# Redesigning a minibinder for MgrA

The target is MgrA, an HTH-type transcriptional regulator from Bacillota.

Target sequence: MPSIFDKYPYSLYIKVIAQRVREIIDQLLKEHGLNSSQAILLSHIHQSLEEQIEINRKFLEQTMALSGPSVTNLLNGLEKSGFITRSSNHTDGRNLRIDVTAKAKQYINGRSDAFSKSEELITQGMSDAEKAMFASLLTRAFENVEKQLLK

Starting binder, the first template: QLFITKRMVRYMLRQMVELRKRLRAHNARKDAGDASITAADEEEAEDDLMTLSMFQMFMRENREAVEARLAEP

Here is the predicted structure of the unmutated complex.
């Protein structure tokens, strides 16, 4: 079958690769019992705990650009799936006492998360020199497109 | 580091502003009970959230390089 990739090799490969990488991320997340929104929220919670930043609903809503009901639903799902624990806060119902569990730390630590694994898969089998050249060529392609659009 | 350019950083900063606007607009429709929201709209919002988060992580993990590029004339 003639391939449209023969006519538009650069733009179609870029489009297809981006779509398939997203599917791989979603599949890896599913293997851990996560969807993308939950994984993103978990990452922000973990980062805030490491930086000792106060976590409350307003902070999560602003950081993730999510509504209050959406944040509530994601937190409930993360707790039910064993990624976080919550405790009551008697001074302000909007302040959250949240910890990440050992299950969450195992997923997050050591580049074991879905995003890190997908990056490794994209360049699998490439030497360090090939990875550097690939990054350089991707940067040049980005500069070409962005420069054209900003005129 | 090797592929961090000023143009790339400025693009990501502009996109983060736009992504936040789109996500907030979507959430306002959900909060209002807009029955016209489709599954495709929800999928787009999830993609926007993922893109926003990836840019936030990139900026955080490359803070020194990002600041250096923004300081260039």

All structures and outcomes here come from computer prediction, and none is measured.

## Round 1: N27K

Is N27K predicted to improve binding to MgrA?

Result: No, it's a step backward. The binder's Asn27, on its first helix, hydrogen bonds to the backbone of target Ala65. Lysine still rests against neighboring Leu66 and Ser67 but loses that bond, perhaps because it is too long for this close approach.

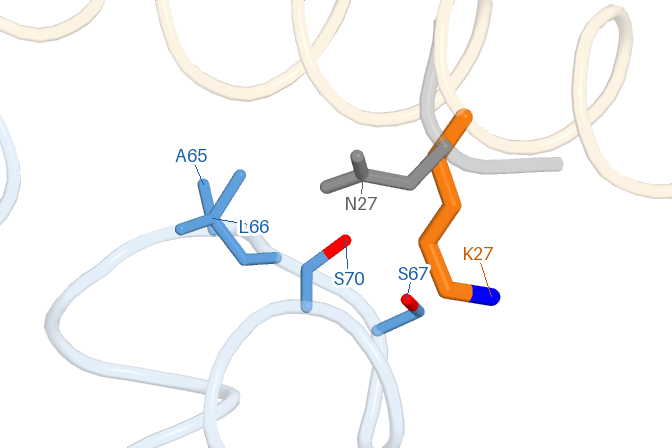
N27K beside target Ala65, Leu66 and Ser67, with the old side chain gray, the new one orange and target residues blue. Only one of the repeated predictions is pictured each time, with dashes for its possible hydrogen bonds; only those that persist from model to model count as bonds in the text.

## Round 2: R7N

Does R7N carry a predicted binding penalty?

Result: None, and no bonus either. Arg7, early in the binder's first helix, forms a salt bridge with target Glu143 and lies against Glu146 and Lys147. Asparagine gives up Lys147 and hydrogen bonds to Glu143, apparently an adequate substitute. The template keeps Arg7.

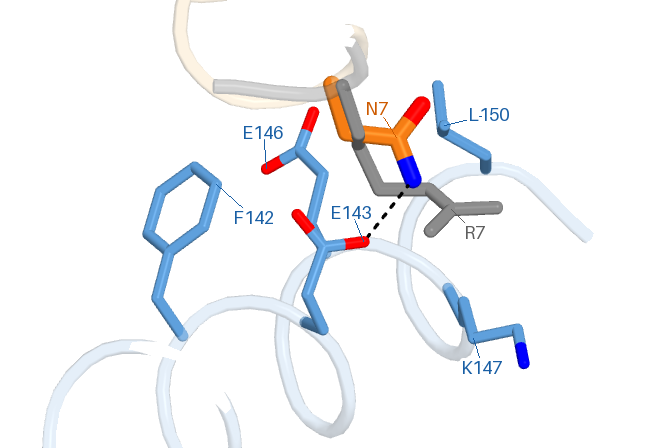
R7N with target Glu143, Glu146 and Lys147.

## Round 3: R14E

How would R14E change the binder's modelled engagement with the target?

Result: It weakens engagement. Further along the same helix, binder Arg14 pairs with target Glu146. Glutamate finds no lasting partner, and exchanging an attraction for a likely repulsion would explain the setback.

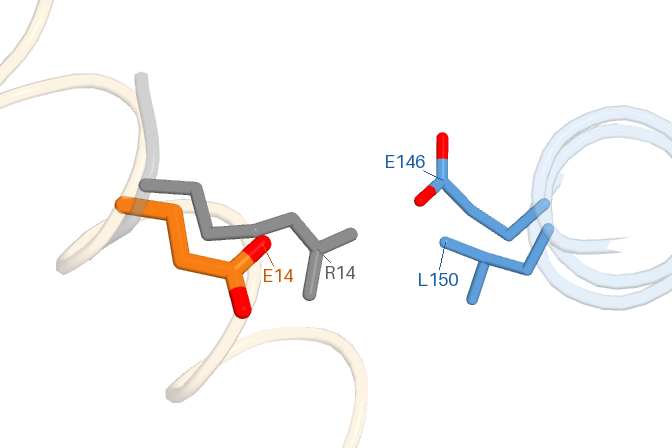
R14E near target Glu146 and Leu150.

## Round 4: M50V

Is M50V expected to bind better than the template?

Result: No, it falls behind. Met50, on the binder's second helix, lies against target Arg22 and Phe115. Valine keeps Phe115 and picks up Ile40 but loses Arg22. The site may suit methionine's flexible reach better than a short, branched side chain.

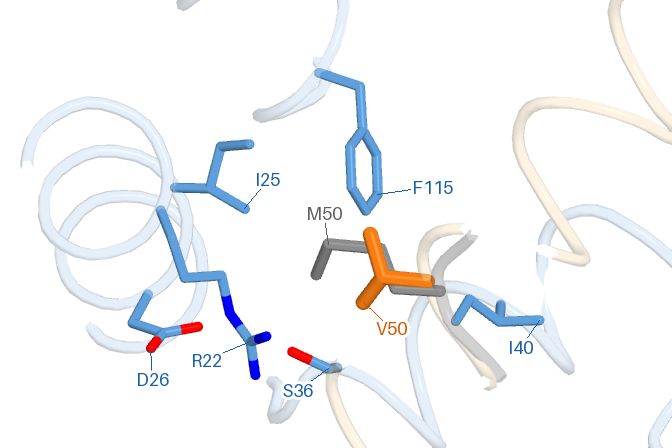
M50V among target Arg22, Ile40 and Phe115.

## Round 5: M8L/D31G/M50P

Is there a predicted binding cost to M8L/D31G/M50P?

Result: Yes, a large one, and the binder can no longer be placed reliably. In the template, first-helix Met8 touches target Phe142, Asp31 grazes target Ser67 and Pro69, and Met50 meets target Arg22 and Phe115. Glycine and proline both tend to destabilize helices, a plausible cause, though no single replacement can be blamed.

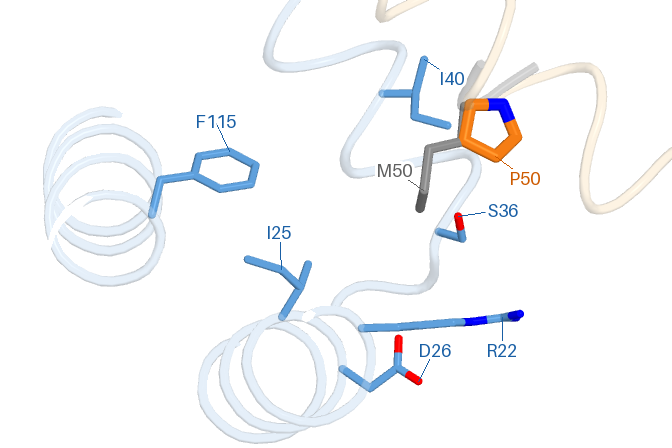
M50P with target Arg22, Ile40 and Phe115.

## Round 6: R20Q/D31Y/R60K

What does R20Q/D31Y/R60K do to predicted engagement?

Result: It weakens it. On the binder's first helix, Gln20 trades arginine's hydrogen bond to the target's Gln62 backbone for contact with Ala65, while Tyr31 settles against target Pro69. On the second, Lys60 touches target Gln47 as arginine did. Extra packing appears elsewhere too, so the contacts don't clearly explain the decline.

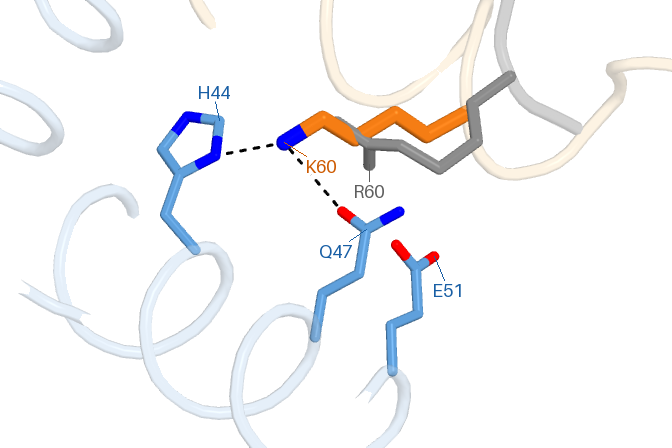
R60K beside target His44, Gln47 and Glu51.

## Round 7: L2I/M8Q/R60F

Does L2I/M8Q/R60F improve on the template's predicted binding?

Result: No, it's a long step backward, with no trustworthy bound arrangement. Leu2, in the binder's opening loop, has no stable partner to lose. Gln8 brings a polar group to the spot facing target Phe142, and Phe60 brings a nonpolar ring to the spot facing target Gln47. Either could be a mismatch, but their effects can't be separated.

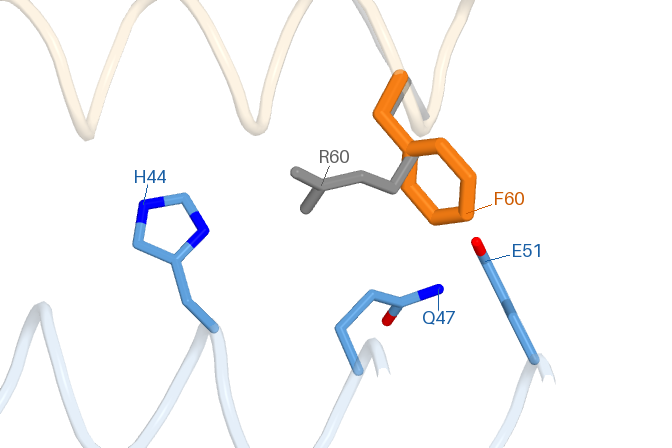
R60F laid onto the earlier design's pose, near target His44, Gln47 and Glu51.

## Round 8: N27S

Any predicted binding penalty from N27S?

Result: None; it's a bonus. Binder Ser27 exchanges asparagine's bond to the target's Ala65 backbone for hydrogen bonds to Ser67, including its backbone, and to Ser70. Binder Asp31 now bonds to Ser67 as well. A small hydroxyl side chain seems to fit this polar turn in a way that lysine does not. N27S joins the template.

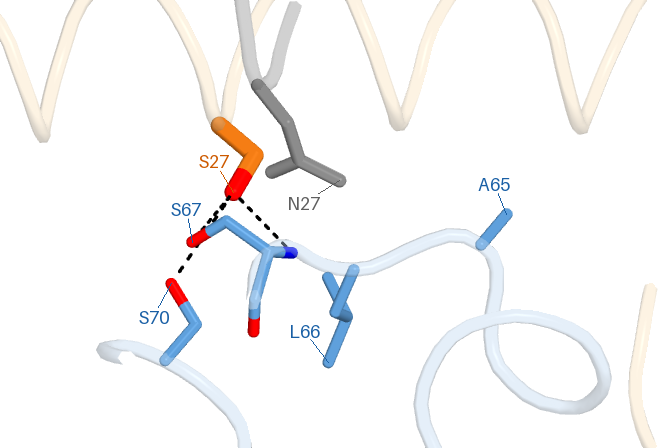
N27S with target Ala65, Leu66, Ser67 and Ser70.

## Round 9: Q1V/M8Y/S27L

How would Q1V/M8Y/S27L alter computed engagement?

Result: It weakens engagement sharply. At the binder's previously unengaged tip, Val1 just brushes target Ala135, and Tyr8 keeps methionine's contact with target Phe142. Leu27 leans on target Leu66 and Ser67, but its side chain cannot hydrogen bond. Losing serine's bonds is a likely contributor, although the other replacements may share the cost.

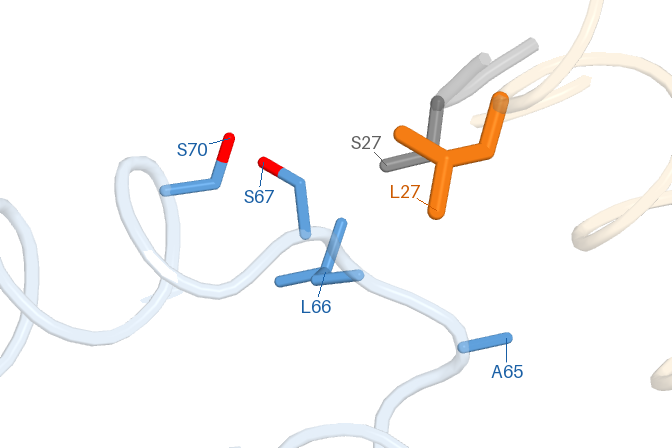
S27L beside target Leu66, Ser67 and Ser70.

## Round 10: R7L/M8V/D31L

Is R7L/M8V/D31L a predicted improvement in binding?

Result: No, it falls far short. Binder Leu7 keeps arginine's neighbors and removes a positive charge close to target Lys147, but forfeits the salt bridge to Glu143. Val8 still touches target Phe142, and Leu31 swaps the hydrogen bond to target Ser67 for contact with Pro69. Taken together, the changes suggest that nonpolar packing poorly replaces these polar links.

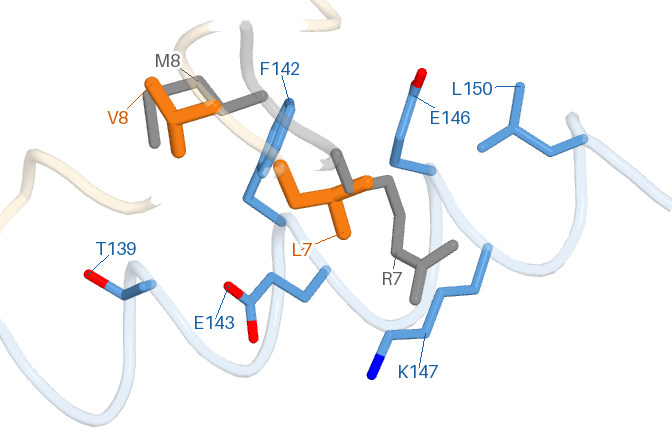
R7L/M8V with target Phe142, Glu143, Glu146 and Lys147.

## Round 11: M8A

Is M8A expected to cost any binding?

Result: No cost, and no gain. Binder Ala8 still reaches target Phe142, although binder Phe3 slips off target Ala135. Methionine's length therefore seems dispensable. That doesn't clear the other replacements tried here, each of which came with companions. Met8 stays in the template.

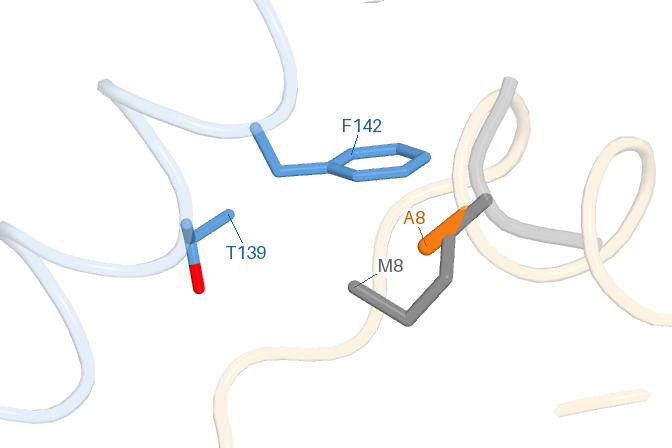
M8A near target Thr139 and Phe142.

## Round 12: S27K/M57D/R60K

How does modelled engagement respond to S27K/M57D/R60K?

Result: It drops steeply, leaving no dependable picture of the complex. The binder gives up the hydroxyl that bonds to target Ser67 and Ser70, gains a negative charge where second-helix Met57 skims target Ser43, and changes the side chain facing target Gln47. Lys27 is a suspect, given its showing alone in round 1, but may not account for everything.

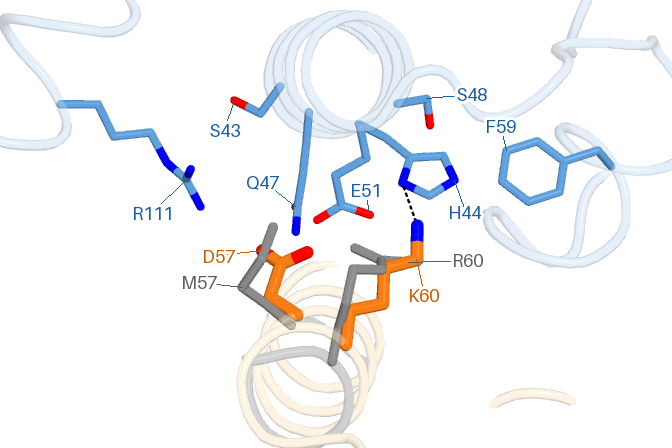
M57D/R60K near target Ser43, His44, Gln47 and Glu51.

## Round 13: R24Q/D31Y/R60Y

Is R24Q/D31Y/R60Y predicted to outbind the template?

Result: No, it's a major step backward. On the binder's first helix, Gln24 keeps only a trace of arginine's contact with target Ala65, and Tyr31 loses the bond to target Ser67 without finding another partner. Tyr60 touches target Glu51 as well as Gln47, while binder Met50 leaves target Phe115. The losses may add up, but their shares are unknown.

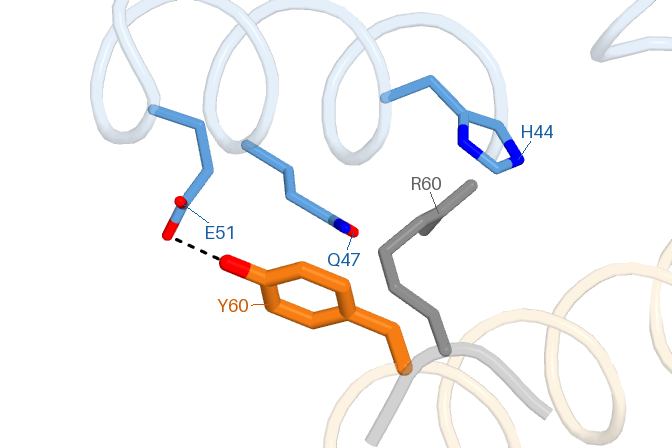
R60Y beside target His44, Gln47 and Glu51.

## Round 14: S53Y

Does S53Y bring a computed binding penalty?

Result: No, it brings a bonus. Ser53, on the binder's second helix, touches only target Ile40. Tyrosine spreads across Ile40, Ser43, His44 and Phe115 and hydrogen bonds to Ser43. Its ring appears to fill space that serine leaves empty, with a polar partner available for its hydroxyl. S53Y enters the template.

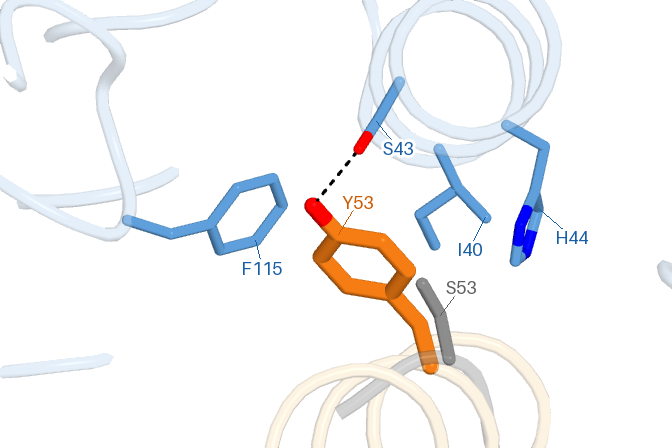
S53Y among target Ile40, Ser43, His44 and Phe115.

## Round 15: R7Y

How would R7Y affect predicted engagement?

Result: It loosens the binder's hold. Tyr7 keeps arginine's packing and extends it to target Leu150, but the salt bridge to Glu143 disappears, as does a distant bond between binder Gln56 and target His44. Asparagine bonds to Glu143 and is tolerated, whereas tyrosine and leucine make no such bond. A polar link may thus matter more than charge or bulk.

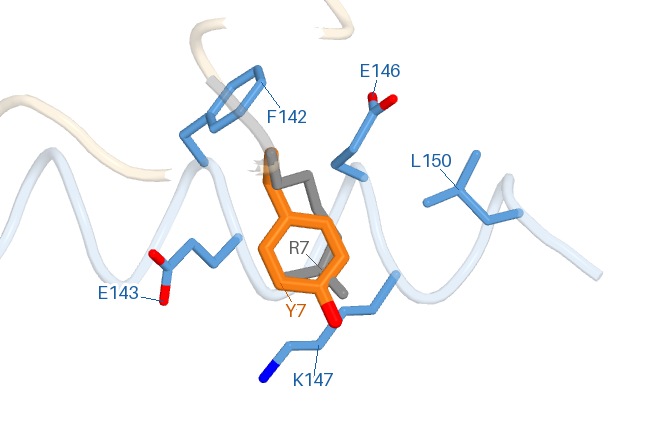
R7Y with target Glu143, Glu146, Lys147 and Leu150.

## Round 16: F3H/R20K/M57Q

Does F3H/R20K/M57Q beat the template in predicted binding?

Result: Yes, it's an improvement. In the binder's opening loop, Phe3 lies along target Ala135, Ser136 and Thr139, with a backbone hydrogen bond to Thr139, which His3 only grazes. Lys20 keeps target Ala65 but drops the bond to Gln62. Gln57 replaces a faint touch on target Ser43 with a hydrogen bond to Gln47. That bond could explain the gain, but it isn't tested alone. All three replacements go into the template.

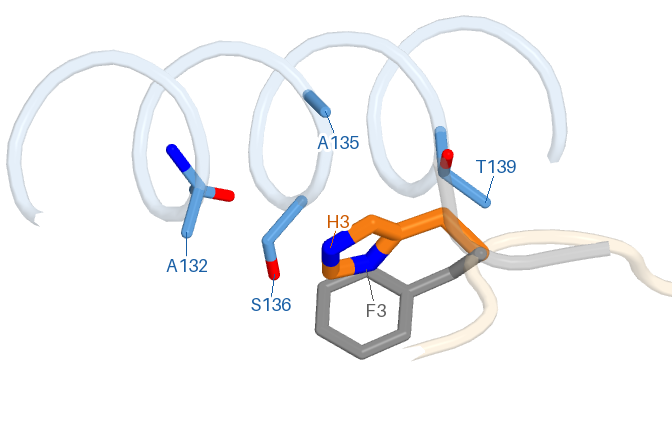
F3H near target Ala135, Ser136 and Thr139.

## Round 17: K20E

Any expected binding penalty from K20E?

Result: None, nor any bonus. Binder Glu20 rests on target Ala65 just as lysine does. Reversing the charge probably matters little here because, unlike Arg14, this residue has no salt bridge to break. The template keeps Lys20.

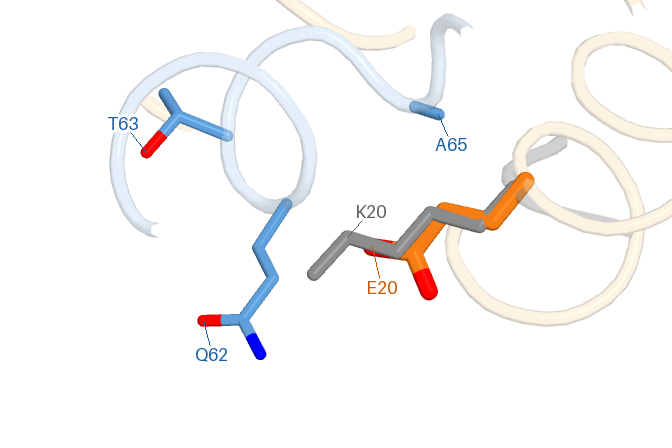
K20E beside target Gln62, Thr63 and Ala65.

## Round 18: L49F

What would L49F do to modelled engagement?

Result: It weakens engagement. Leu49, on the binder's second helix, nestles among target Ser37, Ile40 and Met64. Phenylalanine keeps these and adds Leu66, while binder Glu46 gains a hydrogen bond to target Ser36. The contacts don't explain the decline, though a rigid ring may fit less comfortably. Leu49 stays.

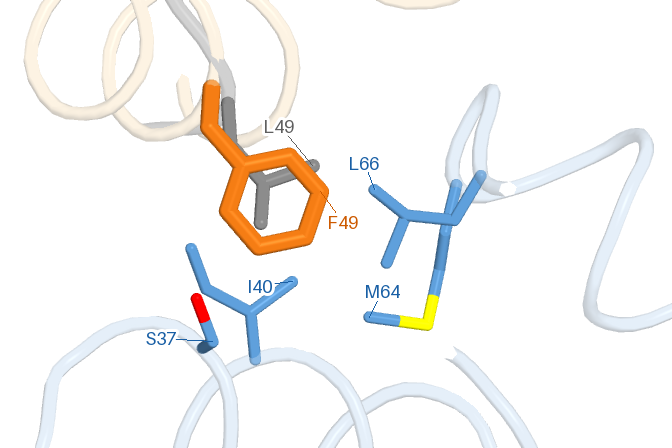
L49F among target Ser37, Ile40, Met64 and Leu66.

## The final design

The best design is the template from round 16, carrying F3H/R20K/N27S/S53Y/M57Q. It is predicted to bind far better than the start, and its interface is modelled with confidence.

Final sequence: QLHITKRMVRYMLRQMVELKKRLRAHSARKDAGDASITAADEEEAEDDLMTLYMFQQFMRENREAVEARLAEP

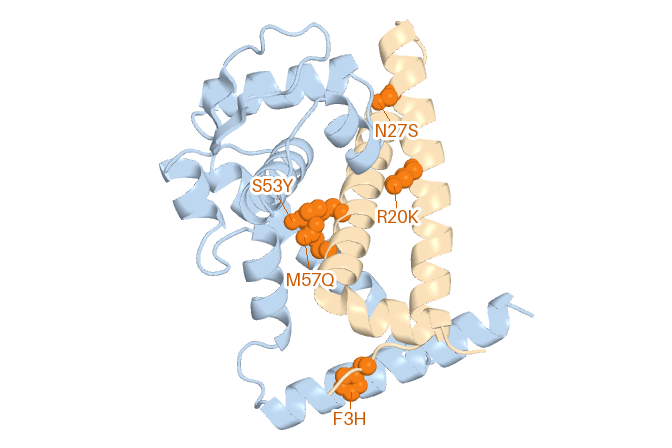
The final complex, with MgrA pale blue, the binder pale orange and side chains that differ from the start as orange spheres.

## What MgrA wants from a binder

Along the binder's first helix, the predictions favor polar partners for the target's glutamates: arginine at 14 for Glu146, and arginine or asparagine at 7 for Glu143. Binder Thr5 also bonds to Glu143, while Met8 and Tyr11 cover target Phe142. Further along, small, polar Ser27 is favored against target Ser67, supported by Asp31. Binder position 8 tolerates alanine, and position 20 accepts either charge.

On the second helix, the predictions favor leucine at 49 against target Ile40 and Met64, methionine at 50 against Arg22 and Phe115, and tyrosine at 53 to span Ile40, Ser43, His44 and Phe115. Polar links surround this core, joining binder Asp47, Gln56, Gln57 and Arg60 to target Arg22, His44, Gln47 and Glu51, respectively, though their separate contributions are untested.

The predictions argue against binder glutamate at 14, tyrosine at 7, lysine at 27, phenylalanine at 49 and valine at 50. Helix-breaking residues and nonpolar replacements at 27 and 31 also look risky, on evidence from combinations only. Extra bulk pays off at 53, where it adds both packing and a hydrogen bond, but more contact alone is no guarantee of better predicted binding.